Client: What is the target?

Consultant: It is a Flavobacteriaceae DNA-binding domain protein of the excisionase family. The site is a largely helical surface mixing hydrophobic and charged side chains.

Client: The target sequence is MSSKIQVQRICEYCKEEFTAKKTTTKYCSHKCNSRHYKEKVKQAKISKSNEETTHKITLEVEKLNVLEFLTPKQVSVLLSCSIKTVYRNIKKGNIKAINFGERTIRVKRSDIDDLFKM

The starting nanobody is QVQLQESGGGLVQAGGSLRLSCAVSGSISRPLAMGWYRQAPGKQREFVASIRGYGLTTYRDSVKGRFTISRDNAKNTVYLQMNSLKPEDTAVYYCNALFVDHDGDFRRYIYWGQGTQVTVSS

Modelled complex:
């Protein structure tokens, strides 16, 4: 005499109720199983790519932390703005520029750090 | 108008964890930096953590290794994951956000939330 074991479960992908032969069955079909796996793999790849990009940028920004004087380009990186915006604000007097001679313009790092005091 | 709203506070036993959230609304632009501060009864408000461009983070020494600040740019939200909580972490936690008007007068604008209570029992 064969035994029928039937339990009601909710598919982890499509969220529909279905009848399963085991209390541990996660998906209503092989299709939902495959789709869920592919979605998980896709999301893991996206997450890893985003983390790698963020880490690379963070390392470059941390290298700027040891410089006492910054170029206008380096200021634009720290302020997350265009270099044109930096030059415009230097021209307006909103960012103090220090001329080291021969058109070498620098910005004191402490002046930029002061913008981040909260 | 810019508004900051903290959430996720509560009562937790020592050694436990909490995750605070701070959502920024009413802003046209992304904050240049966001941070968390706390104030215990009878004490001055003190810095806890901050995050700025490219995910650069800074922590108060007493929370390093236990607290993690993070940001979800799509939701304009900053988080504070607090692990291994101690009774001395009991405080009202405030978030803030820093904006700079690059296109105008280059002034700093700092907005504060209303705070969320964190209580760590022994």
């Amino acid at each position: 005499m064969s035994s029928k074991i039937q339990v009601q479960r909710i598919c982890e992908y499509c969220k529909e109720e279905f009848t399963a032969k085991k209390t541990t069955t996660k998906y209503c079909s092989h299709k939902c199983n495959s789709r869920h796996y592919k979605e998980k793999v896709k999301q893991a790849k996206i997450s890893k790519s985003n983390e790698e990009t963020t880490h690379k940028i963070t390392l470059e920004v941390e290298k700027l932390n040891v410089l006492e004087f910054l170029t206008p380009k380096q200021v634009s990186v720290l302020l997350s703005c265009s270099i044109k915006t930096v030059y415009r604000n230097i021209k307006k007097g909103n960012i103090k520029a220090i001329n080291f001679g021969e058109r070498t313009i620098r910005v004191k790092r402490s002046d930029i750090d002061d913008l981040f005091k909260m | 108008q810019v508004q900051l709203q903290e959430s996720g506070g509560g009562l937790v036993q020592a050694g436990g964890s909490l995750r605070l959230s701070c959502a920024v609304s009413g802003s046209i632009s992304r904050p240049l930096a966001m941070g968390w501060y706390r104030q215990a009864p009878g004490k001055q408000r003190e810095f806890v953590a901050s995050i700025r461009g490219y995910g650069l983070t800074t922590y108060r020494d007493s929370v390093k290794g236990r607290f993690t600040i993070s940001r979800d740019n799509a939701k304009n939200t900053v988080y504070l994951q607090m692990n291994s909580l101690k009774p001395e972490d009991t405080a009202v936690y405030y978030c803030n956000a820093l904006f700079v008007d690059h296109d105008g007068d280059f002034r700093r604008y700092i907005y504060w939330g209303q705070g969320t209570q964190v209580t760590v029992s022994s």

Consultant: Numbering runs sequentially along each chain, not by an antibody scheme. All structures and binding changes here are computed, not measured. Changed residues are the nanobody's, and the partners they touch are the target's.

Client: Take Leu56→Ser + His102→Pro. Leu56 in CDR2 grazes Val61; His102 in CDR3 touches Cys81 and Thr85, its backbone hydrogen-bonding to Arg88 and Asn89.

Consultant: Predicted affinity is lower. Ser56 only brushes Asn65, and Pro102 keeps Thr85 and Asn89 but loses Cys81 and Arg88. Reduced coverage may be the cost.

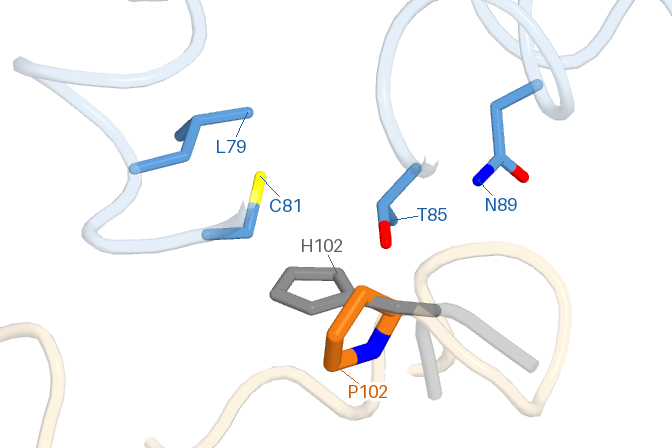
His102→Pro beside Cys81, Thr85 and Asn89, with the old side chain gray, the new orange and target residues blue. Dashes in these pictures mark polar contacts in a single prediction; a bond that most other predictions lack is treated as absent in the text.

Client: And Arg52→Tyr + Val100→Ala + His102→Tyr? Arg52 in CDR2 rests against Phe116; Val100 in CDR3 has no steady partner.

Consultant: This mutant also has lower predicted affinity. Its pose is too uncertain to show which change is responsible.

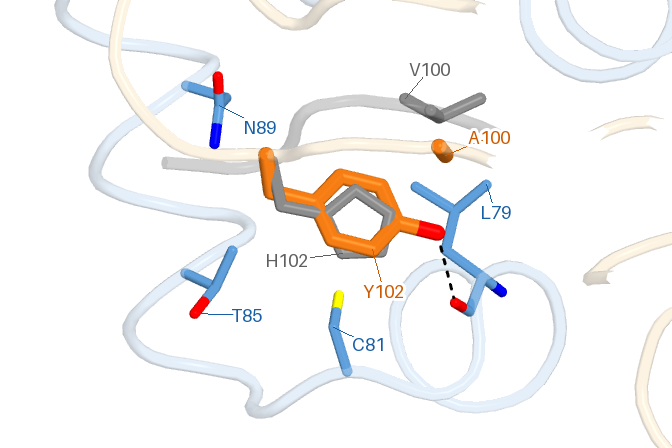
His102→Tyr + Val100→Ala near Leu79, Cys81 and Thr85.

Client: What about Gly35→Leu + Phe106→Gln? Gly35 in CDR1 skims Met118; Phe106 in CDR3 lies against Leu79, Asn89, Asn94, Ile95 and Leu115.

Consultant: Predicted affinity is much lower, with no reliable pose. Polar glutamine probably suits that greasy patch poorly, though leucine could also crowd the space glycine leaves.

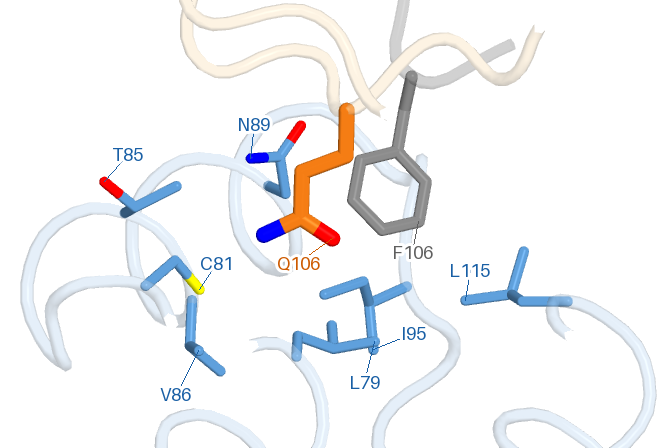
Phe106→Gln on the earlier pose, among Leu79, Ile95 and Leu115.

Client: Consider Arg52→Thr + Tyr54→Gln + Arg108→Met. Tyr54 in CDR2 contacts Ile57, Val61 and Val77; Arg108 in CDR3 hydrogen-bonds to the backbones of Leu115 and Lys117.

Consultant: The model gives much lower affinity and no trustworthy placement. Losing both an aromatic ring and arginine's hydrogen-bond donors could explain it.

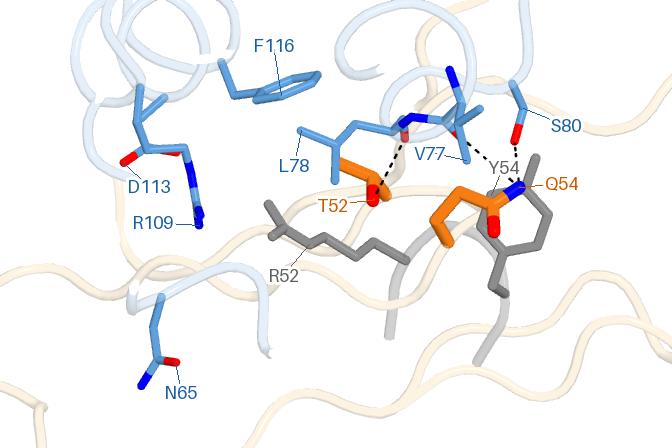
Tyr54→Gln + Arg52→Thr near Val77, Leu78 and Phe116.

Client: How about His102→Tyr + Asp103→Glu? His102 sits by Cys81 and Thr85, and Asp103 forms a salt bridge with Arg88.

Consultant: Predicted affinity is higher, making this the working design. Glu103 keeps the bridge, while Tyr102 also reaches Leu79, touching it and hydrogen-bonding to its backbone. That reach plausibly helps, though the two changes are not separated.

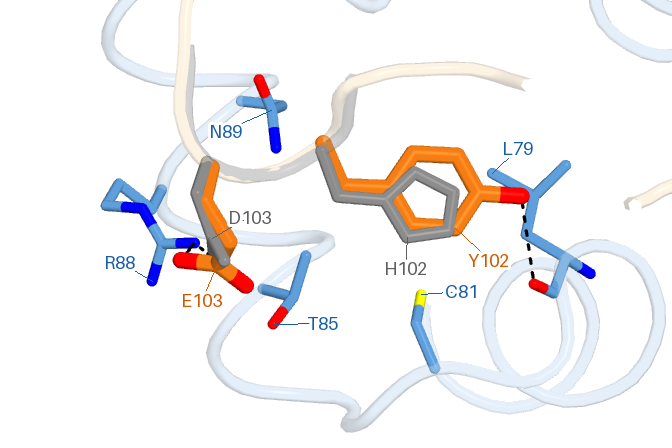
His102→Tyr + Asp103→Glu with Leu79, Thr85 and Arg88.

Client: From there, Leu56→Ile + Tyr102→Leu + Arg108→Asn? Leu56 grazes Val61, Tyr102 spans Leu79, Cys81 and Thr85, and Arg108 lies along Leu115.

Consultant: Affinity is predicted to be lower. Ile56 meets Thr58 and Val61, but Leu102 lets go of Leu79 and Thr85. Asn108 keeps the hydrogen bonds without the packing. Both shorter side chains probably cover too little.

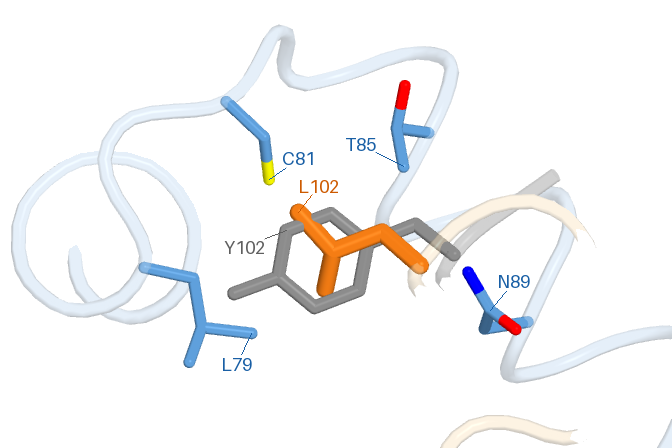
Tyr102→Leu beside Leu79, Cys81 and Thr85.

Client: And Ala33→Ile + Tyr54→Phe? Ala33 in CDR1 brushes Phe116; Tyr54 now contacts Val61, Leu78 and Phe116.

Consultant: Predicted affinity is about the same, so neither is kept. Ile33 grazes Met118, and Phe54 settles against Ile57, Val61 and Val77. The hydroxyl seems dispensable here.

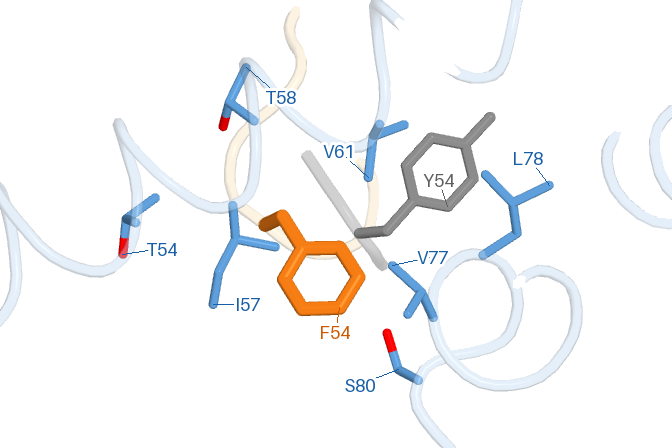
Tyr54→Phe near Ile57, Val61 and Val77.

Client: What of Ala33→Ile + Arg52→Lys? Ala33 is close to Phe116; Arg52 touches it and, in the working design, pairs with Asp113.

Consultant: With higher predicted affinity, this becomes the working design. Lys52 keeps Phe116 without the salt bridge, and Ile33 only skims Met118. Elsewhere, the nanobody's Leu32 gains Leu115 and its Gly53 bonds to Ser80, so the benefit may come from a shifted fit.

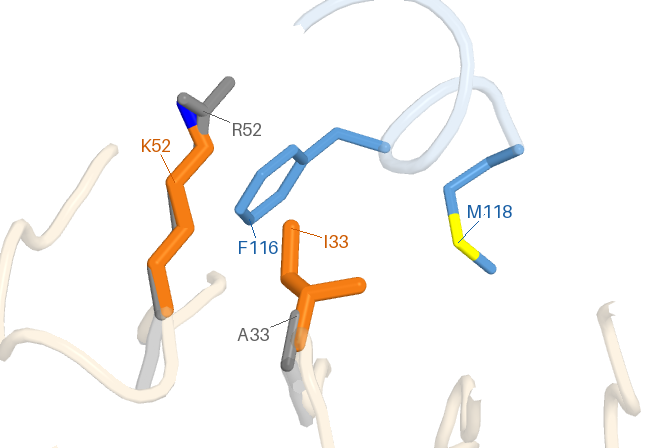
Arg52→Lys + Ala33→Ile by Phe116 and Met118, with the old binder overlaid on the new pose.

Client: Take Gly53→Trp + Tyr54→Phe + Gly104→Asn. The backbones of Gly53 and Tyr54 hydrogen-bond to Ser80; Gly104 in CDR3 grazes Asn94.

Consultant: Predicted affinity is essentially unchanged, and the working design stays. Trp53 covers Ile57, Leu78, Ser80 and Phe116, while Asn104 brushes Lys92. Phe54 gives up Leu78, and the nanobody's Leu98 loses Phe116, so gains and losses may cancel.

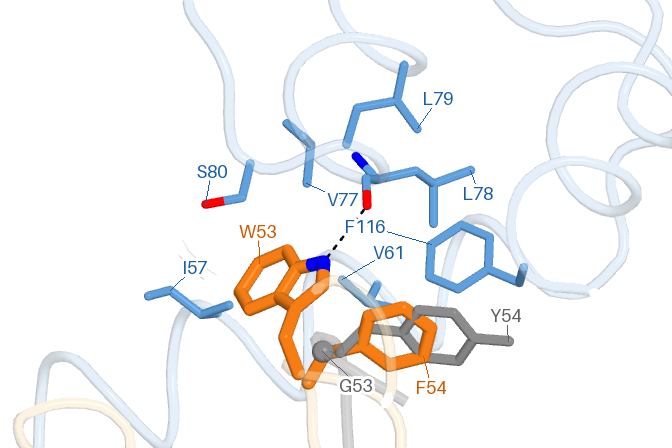
Tyr54→Phe + Gly53→Trp near Ile57, Leu78 and Ser80, with the old binder overlaid.

Client: And Ile33→Leu + Lys52→Leu + Tyr54→Phe? Ile33 skims Met118, Lys52 touches Phe116, and Tyr54 meets Val61, Leu78 and Phe116.

Consultant: Here predicted affinity is much lower. Leu33 contacts Met118 and Leu52 keeps Phe116, but Phe54 moves to Ile57 and Leu78, and the backbone bonds to Ser80 disappear. Phe54 is tolerated in other mutants, so suspicion falls on the leucines.

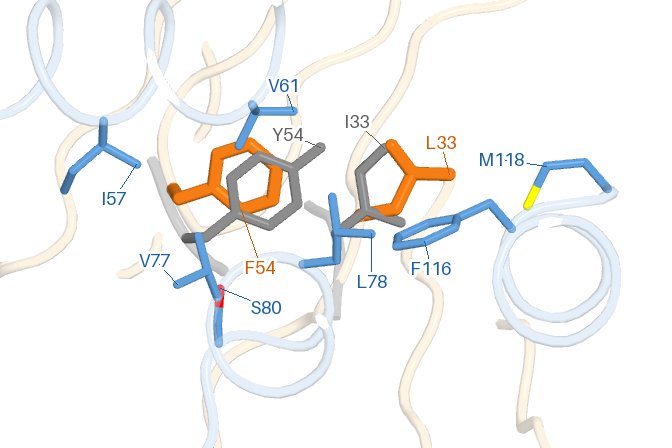
Tyr54→Phe + Ile33→Leu with Ile57, Leu78 and Met118.

Client: How does Tyr102→Ile + Arg108→Tyr fare? They hydrogen-bond to the backbones of Leu79 and Lys117, respectively.

Consultant: Its predicted affinity is far lower, and its pose is unresolved. Isoleucine lacks tyrosine's reach and hydroxyl, and a rigid ring may replace flexible arginine badly.

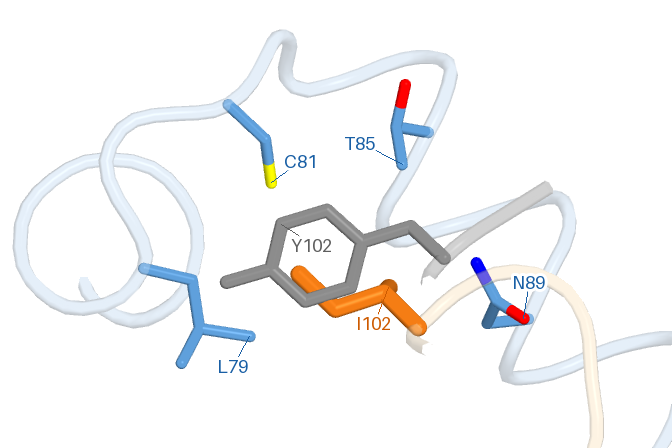
Tyr102→Ile on the earlier pose, near Leu79, Cys81 and Thr85.

Client: What about just Gly53→Trp + Tyr54→Phe, the pair whose backbones bond to Ser80?

Consultant: Predicted affinity holds about level, so the pair is not adopted. Trp53 again covers Ile57 and Leu78, and Leu98 again loses Phe116. Omitting Asn104 evidently matters little.

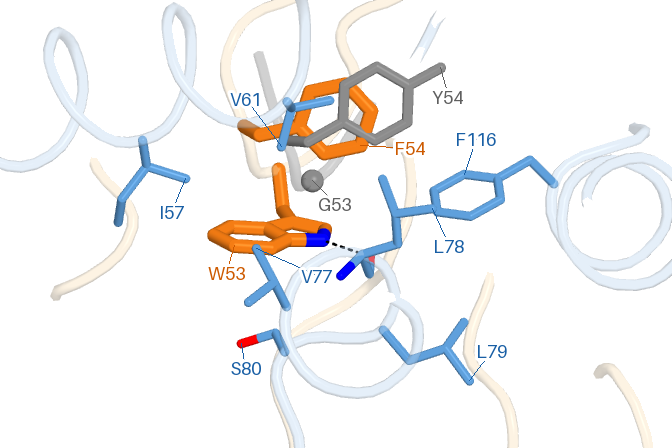
Tyr54→Phe + Gly53→Trp by Ile57, Val61 and Leu78, with the old binder overlaid.

Client: Consider Leu32→Tyr + Lys52→Tyr. Leu32 in CDR1 nestles against Leu79, Leu115 and Phe116; Lys52 also touches Phe116.

Consultant: Much lower affinity is predicted, without a dependable pose. Two bulky rings may overcrowd the area around Phe116.

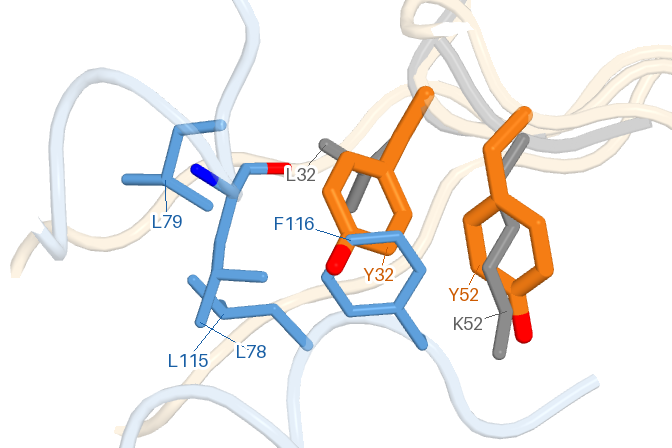
Leu32→Tyr + Lys52→Tyr on the earlier pose, near Leu79, Leu115 and Phe116.

Client: And Tyr54→Leu + Leu98→Val? Tyr54 touches Val61, Leu78 and Phe116; Leu98 in CDR3 spans Phe116 and Met118.

Consultant: Predicted affinity is far lower. Leu54 contacts Val61 and Val77, and Val98 retains only Met118. Both lose Phe116, suggesting that hydrophobic character is insufficient without size.

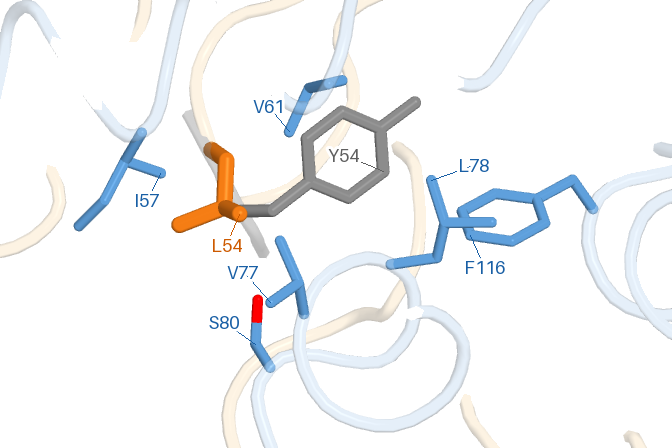
Tyr54→Leu among Val61, Val77 and Phe116.

Client: What about Leu32→Arg + Tyr102→Pro? Both original residues touch Leu79.

Consultant: The prediction is much lower affinity, with no clear placement. Arginine would put a charge into a hydrophobic patch, and proline cannot offer tyrosine's hydroxyl; either could hurt.

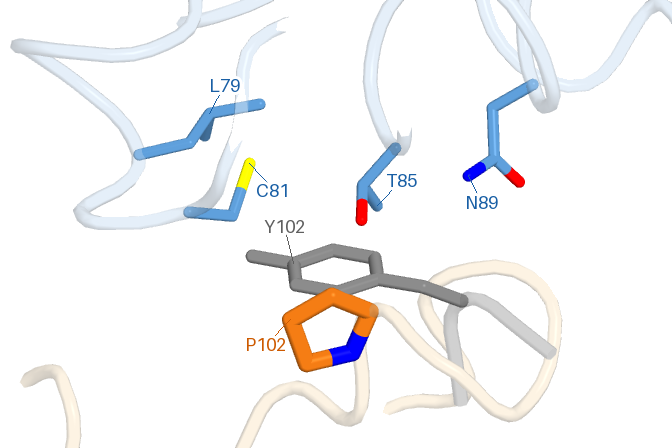
Tyr102→Pro near Leu79, Cys81 and Thr85.

Client: And Gly53→Trp + Tyr54→Phe + Phe99→Leu? The first two bond to Ser80, while Phe99 in CDR3 has no steady partner.

Consultant: Predicted affinity is higher, and this becomes the working design. Trp53 covers Ile57, Leu78 and Ser80 and hydrogen-bonds to Leu78's backbone; Phe54 touches Val61 and Phe116. The pair alone is neutral, so Leu99 makes the difference in this background. It has no steady contact itself, but may adjust the loop, since neighbouring Leu98 now keeps Phe116.

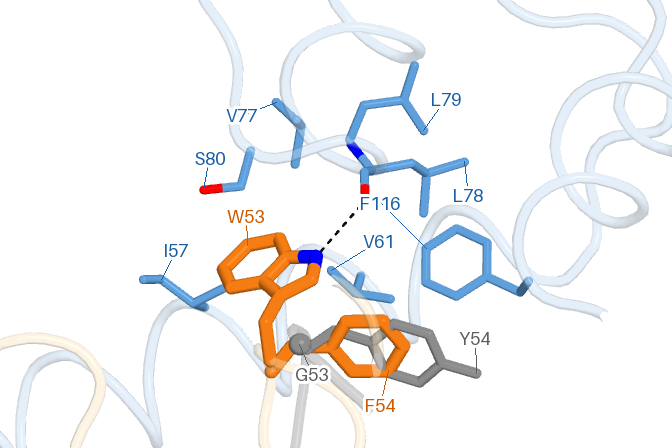
Tyr54→Phe + Gly53→Trp beside Ile57, Leu78 and Phe116, with the old binder overlaid.

Client: Which design is best overall?

Consultant: That last one, carrying Ala33→Ile + Arg52→Lys + Gly53→Trp + Tyr54→Phe + Phe99→Leu + His102→Tyr + Asp103→Glu. Its predicted affinity is much higher than the start's, and the modelled interface is moderately confident.

Its sequence is QVQLQESGGGLVQAGGSLRLSCAVSGSISRPLIMGWYRQAPGKQREFVASIKWFGLTTYRDSVKGRFTISRDNAKNTVYLQMNSLKPEDTAVYYCNALLVDYEGDFRRYIYWGQGTQVTVSS

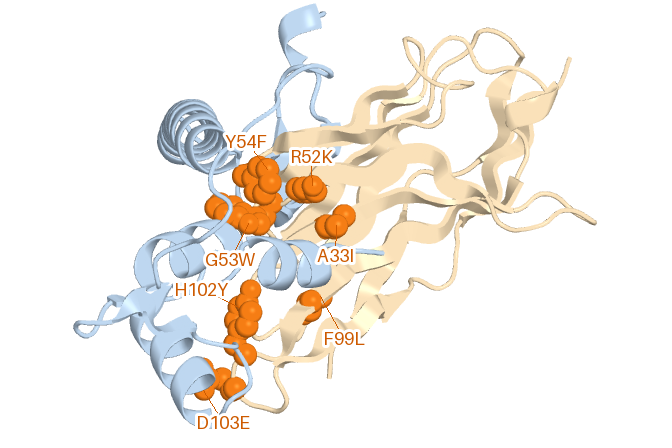
The final complex, with the target pale blue, the binder pale orange and changed side chains as orange spheres.

Client: So what does this target want from a binder?

Consultant: The predictions favor broad hydrophobic coverage of the target's Leu79, Leu115, Phe116 and Met118, supplied by the nanobody's Leu32, Ile33, Leu98 and Phe106. They favor an aromatic at 54 against Val61, and Trp53 against Ile57 and Leu78 when accompanied by Leu99. Polar anchors complete the interface: Tyr102 reaching Leu79's backbone, an acid at 103 facing Arg88, and Arg108 bonding to Lys117's backbone. Lysine suits position 52.

Though the evidence comes from combined changes, the predictions argue against shrinking 54, 98 or 102, putting polar residues at 32 or 106, replacing Arg108, or placing tyrosine, threonine or leucine at 52.